# Tuning a minibinder against a bacterial DUF4276 family protein

Target sequence: MRLNFIVEGQTEETFVRDQLVPHLAERSIWVAVRCVQTSRKRNIKYSGGLASYAQARGDISRWMRGELGPDVRFTTMFDLFGLPNGFPGYDAASGLDPINRATALEKAMREDIGDKRLVPYIQVHEFEALVLADPTALSEEYPESAAGAERLKAMADGYASPELINGGSKTAPSKRIKQEIRGYRKSTSGPIITDRIGLPRLRDQCSHFGAWVDNLESLGSSA

Starting binder: MSRRERRREEERERRLRKLFERMIEKLEKLFNVYVRHGMPKRRAAREIIDTFEHKARALRRRFGELRSFEEILRKAKRDFKEMVRELLR

This is the structural model for those sequences.
């Protein structure tokens, strides 16, 4: 079984290579991963984030057309925070609770692309929800910010899941981490921290993420 | 040049060396998992080489301003190549 990931950026690619590749290889699922190519407007390549759904749809469709045989599946890893307005079902899902919103958007994307090999996934609210699954891991990488890591832990303990920590522009998980951890960089720090946390704890703490991994594991027995 | 700056740089260098060491250990384990599940050794080696190169670029983005980064990377590349050579033996 082959499983192809289309991910938002280099953070997600590193995470997939660190956490999911070895885990799925134990289940005879061989992973490939590509970033969505960001839109270039006028001058420079725009890095990070999903600039347009049309670009992402085009990248997914091109890879699907290039893959032959019944033993391949496709999945995504896109942040809910900052999804473009043109994303399928964007307006219809806007009033839903975050997990239900992600589920509705995943379903709408699968219907829009129309290929049964797609297992869509949207990360609630952004990648850094996974970092907040165990904020104490931040103190090992940033020992001078140990007090900040403890404040993040206390904050995260107030939520049933790190995925439910607010996704607004001022309260997004990455903003909360940056306020407490001075050296934290959204583009480079996250995967190092999630590697310290480990996949079992990430799945245990993040139910939407955990359900996705469960679904991916089942592809090895269904193929 | 300050003593504080030098100490912080030395700490980051130690962290970078540990990150490379851990990466190499994990890539060896991944190779063995691939081969155990039927992947040809040459393909398994290509997969872990590609991952090493990807992660080295990611570490350069975070640690590339360290004066010793290239020296640390060169050592990590030597260790990794020796490991791959042993695995393909």
């Amino acid at each position: 079984m082959r499983l192809n990931f289309i991910v938002e950026g280099q953070t997600e690619e590193t995470f997939v290579r660190d956490q999911l590749v070895p885990h799925l290889a134990e289940r005879s699922i061989w992973v490939a991963v590509r970033c969505v190519q960001t839109s270039r407007k006028r001058n420079i390549k725009y890095s990070g984030g999903l600039a347009s759904y049309a670009q992402a749809r085009g990248d997914i469709s091109r890879w699907m057309r290039g893959e032959l045989g019944p033993d391949v599946r496709f999945t995504t890893m896109f942040d809910l925070f900052g999804l473009p307005n043109g994303f399928p079902g964007y307006d219809a899902a806007s009033g839903l609770d975050p997990i239900n919103r992600a589920t509705a958007l995943e379903k709408a994307m699968r219907e829009d692309i129309g290929d049964k090999r797609l297992v869509p996934y949207i990360q609630v609210h952004e990648f850094e929800a996974l970092v907040l699954a165990d904020p104490t891991a931040l103190s090992e990488e940033y020992p001078e910010s140990a007090a900040g890591a403890e404040r993040l832990k206390a904050m995260a303990d107030g939520y049933a899941s790190p995925e439910l920590i607010n996704g607004g522009s001022k309260t997004a998980p990455s903003k909360r981490i940056k306020q407490e951890i001075r050296g934290y960089r959204k583009s480079t720090s996250g995967p190092i921290i999630t590697d310290r946390i480990g996949l079992p704890r990430l799945r245990d703490q993040c139910s939407h993420f955990g359900a996705w991994v469960d679904n991916l594991e089942s592809l090895g027995s269904s193929a | 040049m300050s003593r504080r700056e030098r100490r912080r740089e030395e700490e980051r260098e130690r962290r970078l060396r540990k990150l490379f060491e851990r990466m190499i250990e994990k890539l060896e384990k991944l190779f063995n998992v691939y081969v155990r599940h039927g992947m040809p050794k040459r393909r398994a080696a290509r997969e872990i080489i590609d991952t090493f190169e990807h992660k080295a670029r990611a570490l350069r983005r975070r640690f590339g301003e360290l004066r010793s980064f290239e020296e640390i990377l060169r050592k990590a590349k030597r260790d990794f190549k020796e490991m791959v050579r042993e695995l393909l033996r």

All structures and binding outcomes here are computed predictions, and none comes from an experiment.

## 1. L30S, V33R, H37R and M39W

In the starting design, the first running best, Leu30 rests on target Val21 and Pro22, Val33 on Ala25 and Glu26, and loop residue Met39 on Trp30. Binder His37 hydrogen-bonds to Ser28 and the Glu26 backbone. What do these swaps do to the strength of the complex?

Prediction: They weaken it greatly. No reliable binding arrangement emerges, and the blame cannot be pinned on one swap.

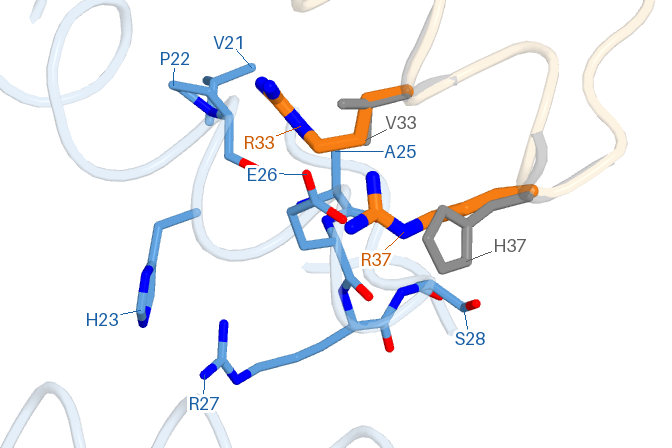
H37R and V33R overlaid on the starting pose near target Ala25, Glu26 and Ser28, with old side chains gray, new ones orange and target residues blue. Throughout, dashed lines are the polar contacts of just the one model drawn; the text counts only contacts that most of the models share.

## 2. Y34M

Binder Tyr34, in helix 1, lies against target Ala25 and Trp30. What does Y34M do to affinity?

Prediction: It lowers it sharply, leaving no dependable pose. Flexible methionine is probably a poor substitute for a flat ring here.

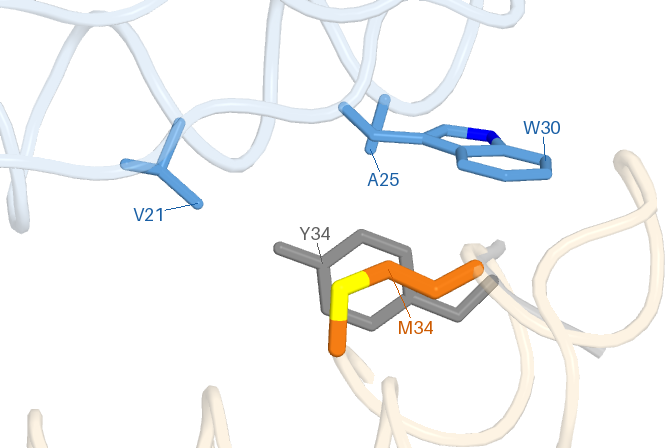
Y34M near target Val21, Ala25 and Trp30.

## 3. H37Q

Binder His37, in helix 1, leans on target Glu26 and hydrogen-bonds to its backbone and to Ser28. True or false: the H37Q mutant and the running best bind about equally?

Prediction: False; the mutant binds far worse. Gln37 bonds to and touches Ser28 but lets go of Glu26, suggesting that Glu26 is the more important partner.

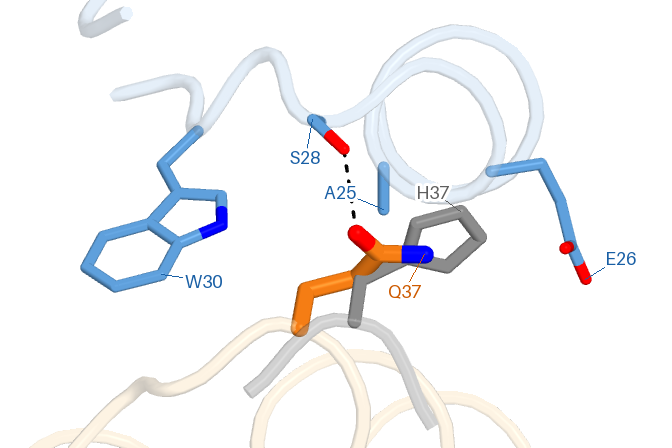
H37Q beside target Glu26 and Ser28.

## 4. D50W

Binder Asp50, in helix 2, only grazes target Arg17. Would D50W make this a poorer binder?

Prediction: Yes, a much poorer one, with no convincing placement on the target. Losing a negative charge near Arg17 or adding bulk may matter, but so faint a contact explains little.

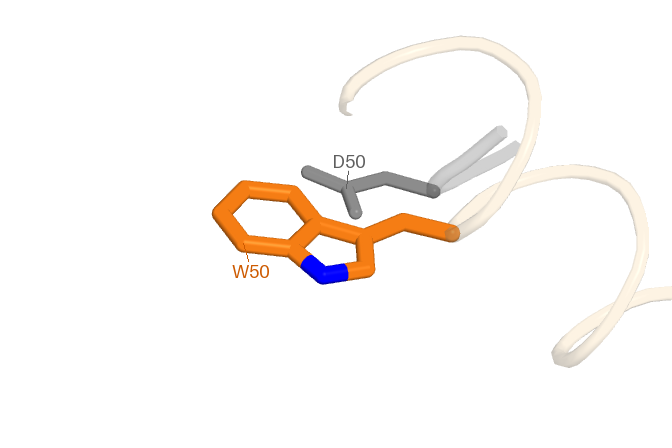
D50W, with no target residue near enough to draw.

## 5. L19E, R36Y, H37R and R62I

Binder Leu19 has no lasting target contact, Arg36 forms a salt bridge with Glu26, and His37 holds Glu26 and Ser28. In helix 2, Arg62 pairs with target Glu141, hydrogen-bonds to Tyr142 and lies against Ile192. Would these swaps make binding worse or better?

Prediction: Neither, so they are not kept. Glu19 and Tyr36 find no regular partner, Arg37 retains the Glu26 backbone bond, and Ile62 touches target Thr188. Both salt bridges seem dispensable in this combination, though gains could be masking losses.

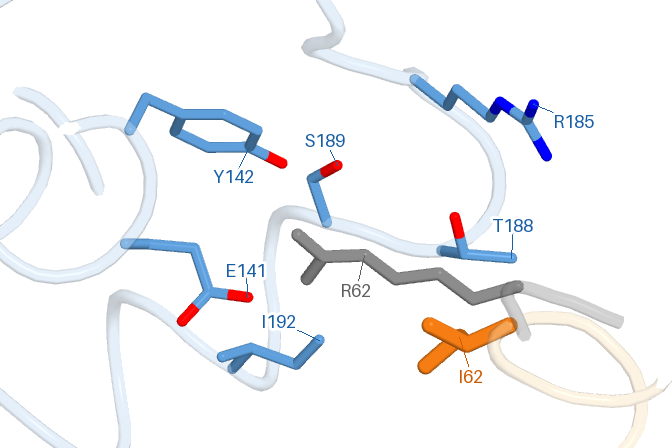
R62I near target Glu141, Thr188 and Ile192.

## 6. H54W

Binder His54, in helix 2, sits against target Glu13, Thr14 and Arg17, hydrogen-bonding to Thr14. Does the H54W mutant bind more tightly than the running best?

Prediction: No, less tightly. Trp54 touches the same residues and bonds to Glu13 instead, while binder Thr51 loses its hold on Arg17. The larger ring probably disturbs this neighbouring contact.

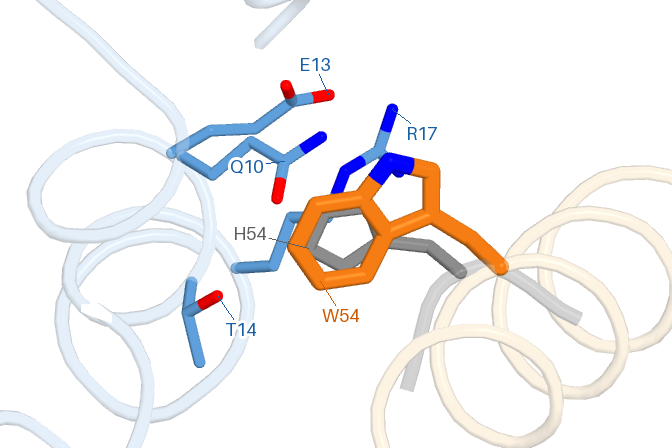
H54W against target Glu13, Thr14 and Arg17.

## 7. R43W

Binder Arg43, in helix 2, lies against target Trp30. What does R43W do to the strength of the complex?

Prediction: It weakens it. Trp43 makes no persistent target contact. Arginine's long, positive side chain can lie along an aromatic ring, which the stiffer tryptophan apparently cannot reach.

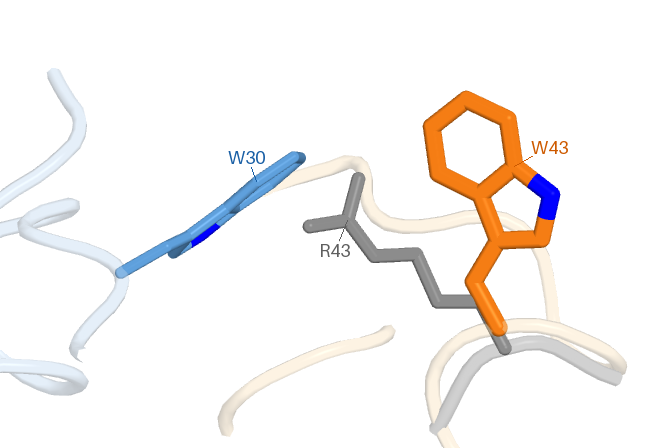
R43W near target Trp30.

## 8. V33I

Binder Val33, in helix 1, touches target Ala25 and Glu26. What does V33I do to affinity?

Prediction: Nothing meaningful, and Val33 stays. Isoleucine meets the same residues, so its extra carbon seems to add nothing useful.

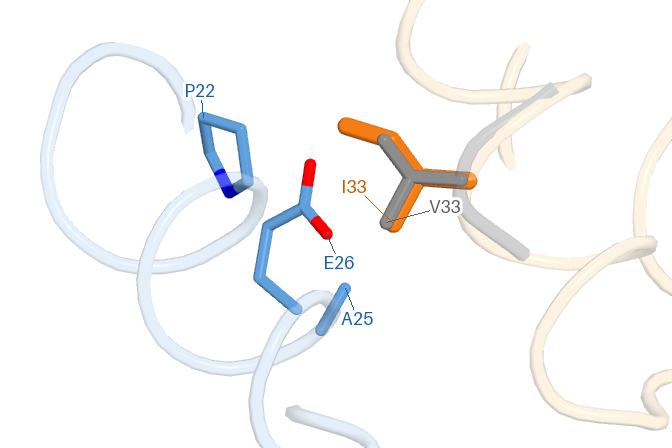
V33I beside target Pro22, Ala25 and Glu26.

## 9. M39W

Binder Met39 rests on target Trp30 from the loop following helix 1. True or false: the M39W mutant and the running best bind about equally?

Prediction: False; the mutant binds far worse. Trp39 still meets Trp30, as binder His37 now does, and binder Arg8 gains a salt bridge with target Glu144. However, binder Arg43 loses Trp30, so the bulky ring may crowd out a useful contact.

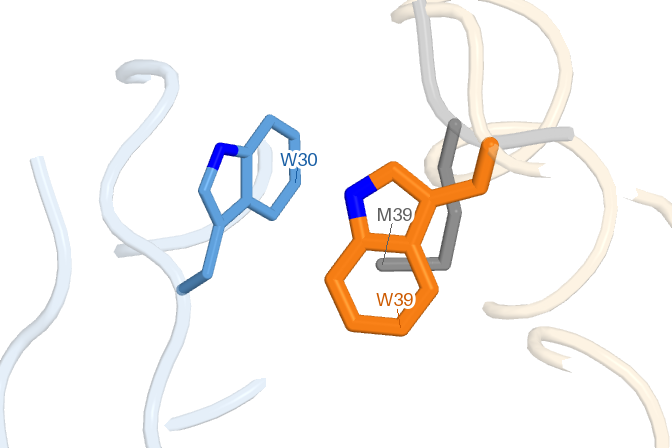
M39W next to target Trp30.

## 10. R22M, L30P, M39Q and R62A

Binder Arg22 has no regular partner. Leu30 covers target Val21 and Pro22, Met39 touches Trp30, and Arg62 engages Glu141, Tyr142 and Ile192. Would these swaps make this a poorer binder?

Prediction: Yes, much poorer, with no trustworthy pose. Proline inside helix 1 is a natural suspect because it breaks helical hydrogen bonding, but its effect is not isolated.

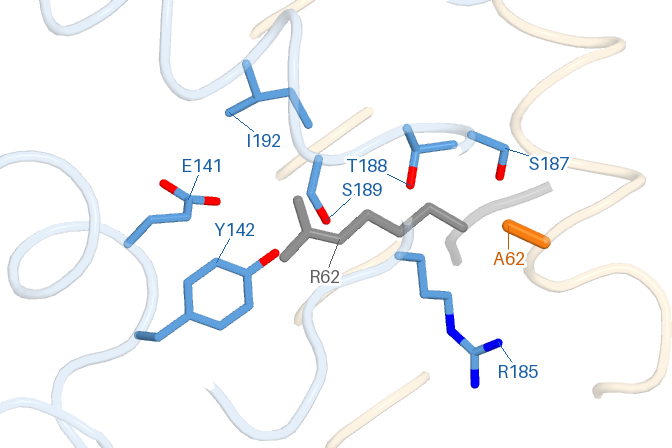
R62A near target Glu141, Tyr142 and Ile192.

## 11. K26E

Binder Lys26, in helix 1, forms a salt bridge with target Asp195. Would K26E make binding worse or better?

Prediction: Much worse. Glu26 of the binder keeps no target contact, probably because reversing the charge turns attraction to Asp195 into repulsion.

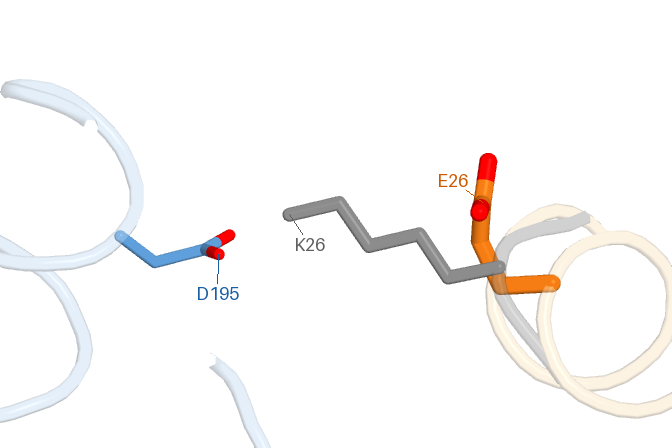
K26E near target Asp195.

## 12. V33T

Binder Val33 offers only nonpolar contact to target Ala25 and Glu26. Does the V33T mutant bind more tightly than the running best?

Prediction: Yes, more tightly, and it becomes the running best. Thr33 keeps both contacts and adds a hydrogen bond to Glu26. Threonine is shaped like valine but carries a hydroxyl, likely supplying what isoleucine could not.

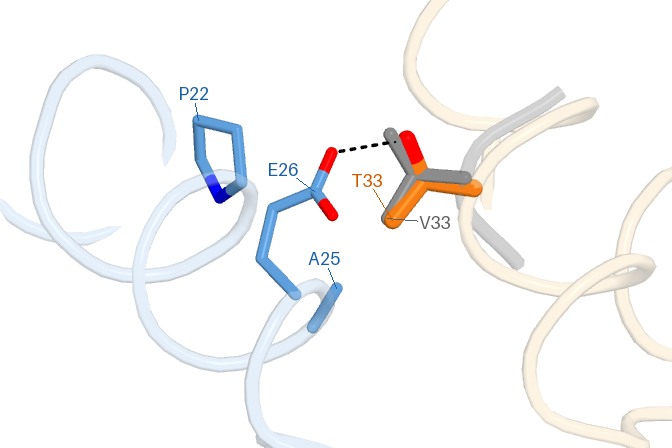
V33T beside target Ala25 and Glu26.

## 13. T51L

Binder Thr51, in helix 2, touches and hydrogen-bonds to target Arg17. What does T51L do to the strength of the complex?

Prediction: It weakens it. Leu51 touches Arg17 without bonding, and binder His54 loses its bond to target Thr14. Binder His37 gains packing against target Ser28, which apparently cannot offset the lost hydrogen bonds.

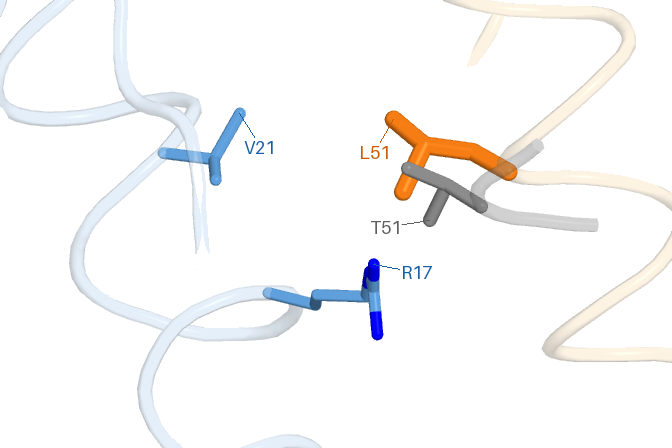
T51L near target Arg17 and Val21.

## 14. Y34M

Binder Tyr34, now beside Thr33, still lies against target Ala25 and Trp30. What does Y34M do to affinity in this setting?

Prediction: It lowers it sharply. Met34 merely brushes Ala25 and loses Trp30. Binder Pro40 meets Trp30 and His37 packs against Ser28, but neither seems to replace the tyrosine's contacts.

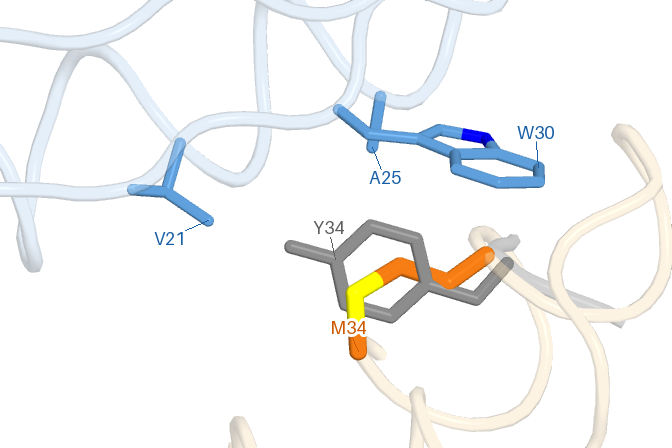
Y34M near target Ala25 and Trp30.

## 15. Y34F

This swap removes only the hydroxyl from binder Tyr34, the partner of target Ala25 and Trp30. True or false: the mutant and the running best bind about equally?

Prediction: False; the mutant binds far worse. Phe34 touches target Val21 and Ala25 but loses Trp30. A ring alone appears insufficient; the hydroxyl may help position it, although no hydrogen bond from Tyr34 to the target is seen.

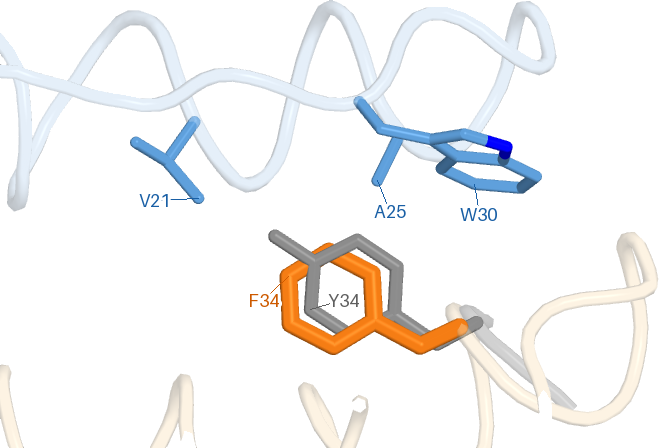
Y34F among target Val21, Ala25 and Trp30.

## 16. L19Y

Binder Leu19, in helix 1, has no lasting contact with the target. Would L19Y make this a poorer binder?

Prediction: No, a better one, and the swap joins V33T in the running best. Tyr19 rests on target Ile192 and hydrogen-bonds to Glu141 and Arg196. Its long ring and polar tip probably span a gap that leucine leaves open.

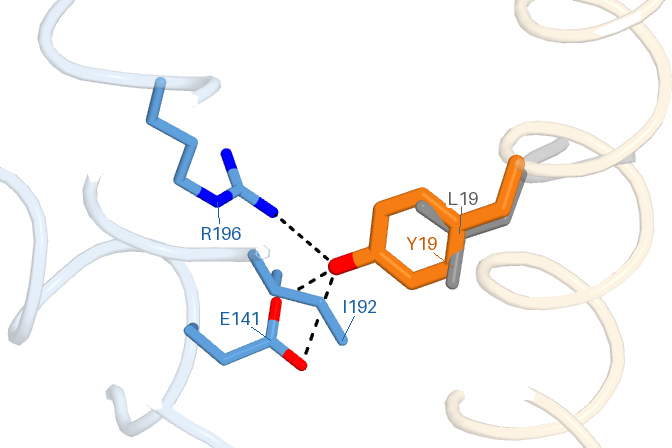
L19Y near target Glu141, Ile192 and Arg196.

## 17. Y34M

With Tyr19 and Thr33 in place, binder Tyr34 still contacts target Ala25 and Trp30. Would Y34M make binding worse or better?

Prediction: Much worse, with no reliable pose. The gains elsewhere do not appear to relieve the dependence on Tyr34.

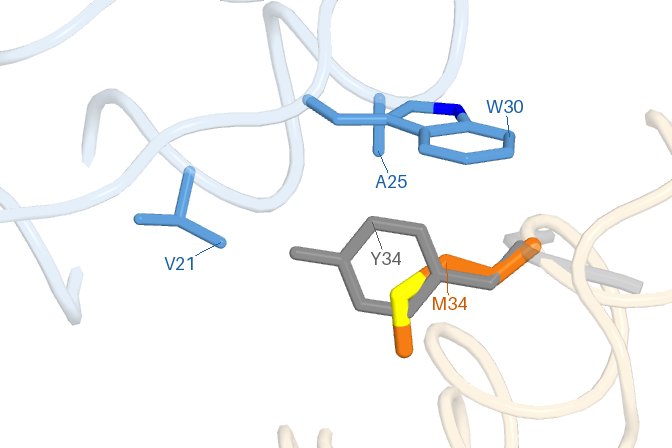
Y34M overlaid on the earlier design's pose near target Val21, Ala25 and Trp30.

## 18. M23K, K26R, H37K and R61Q

In helix 1, Met23 has no regular partner, Lys26 pairs with target Asp195, and His37 holds target Glu26 and Ser28. In helix 2, Arg61 hydrogen-bonds to target Gln10. Does this mutant bind more tightly than the running best?

Prediction: Yes, more tightly, and all four swaps are kept. Lys23 adds a salt bridge with target Asp18, while Arg26 retains Asp195 and Gln61 retains Gln10. Lys37 gives up Ser28 but still leans on Glu26 and bonds to its backbone. The new bridge plausibly helps, though no swap can be credited alone.

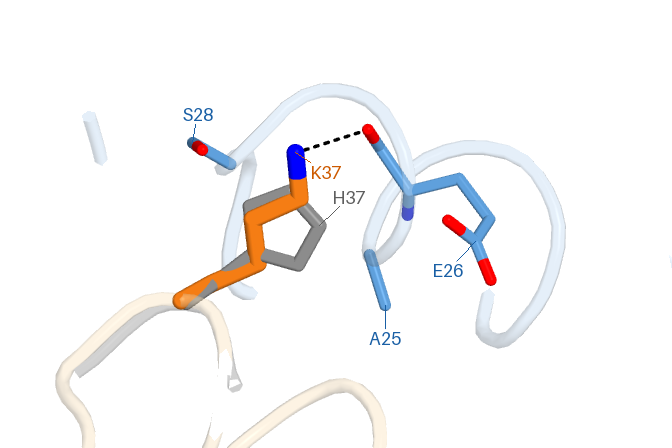
H37K beside target Ala25, Glu26 and Ser28.

## What this target wants

The best design overall carries L19Y, M23K, K26R, V33T, H37K and R61Q, and is predicted to bind far better than the start.

Final binder: MSRRERRREEERERRLRKYFERKIERLEKLFNTYVRKGMPKRRAAREIIDTFEHKARALRQRFGELRSFEEILRKAKRDFKEMVRELLR

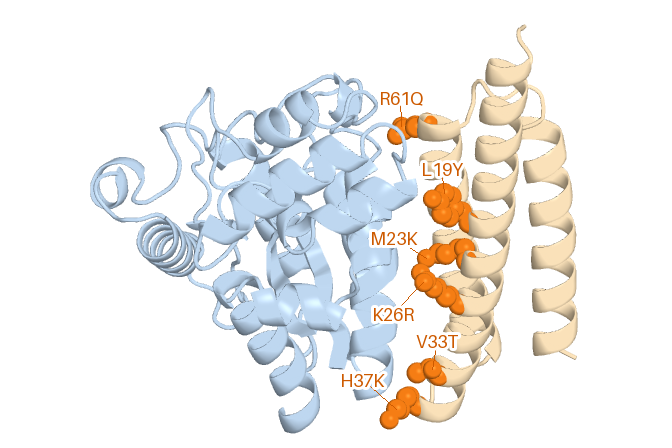
The final complex, with the target pale blue, the binder pale orange and side chains changed from the start as orange spheres.

Around target Ala25 and Trp30, the predictions favor binder Tyr34, supported by Met39 and Arg43 on Trp30. Leu30 covers target Val21 and Pro22, though it is never tested alone. At target Glu26, they favor threonine at binder position 33 and a side chain at 37 that bonds to the backbone, as histidine, arginine and lysine do.

They also favor a positive charge at binder position 26 for target Asp195, tyrosine at 19 for Glu141, Ile192 and Arg196, and possibly lysine at 23 for Asp18. In helix 2, modestly sized polar Thr51 and His54 suit target Arg17 and Thr14.

The predictions argue against replacing Tyr34, even with phenylalanine, and against an acid at binder position 26, glutamine at 37, leucine at 51, or tryptophan at 39, 43, 50 or 54. The modelled gains come with new polar contacts that leave the existing packing in place.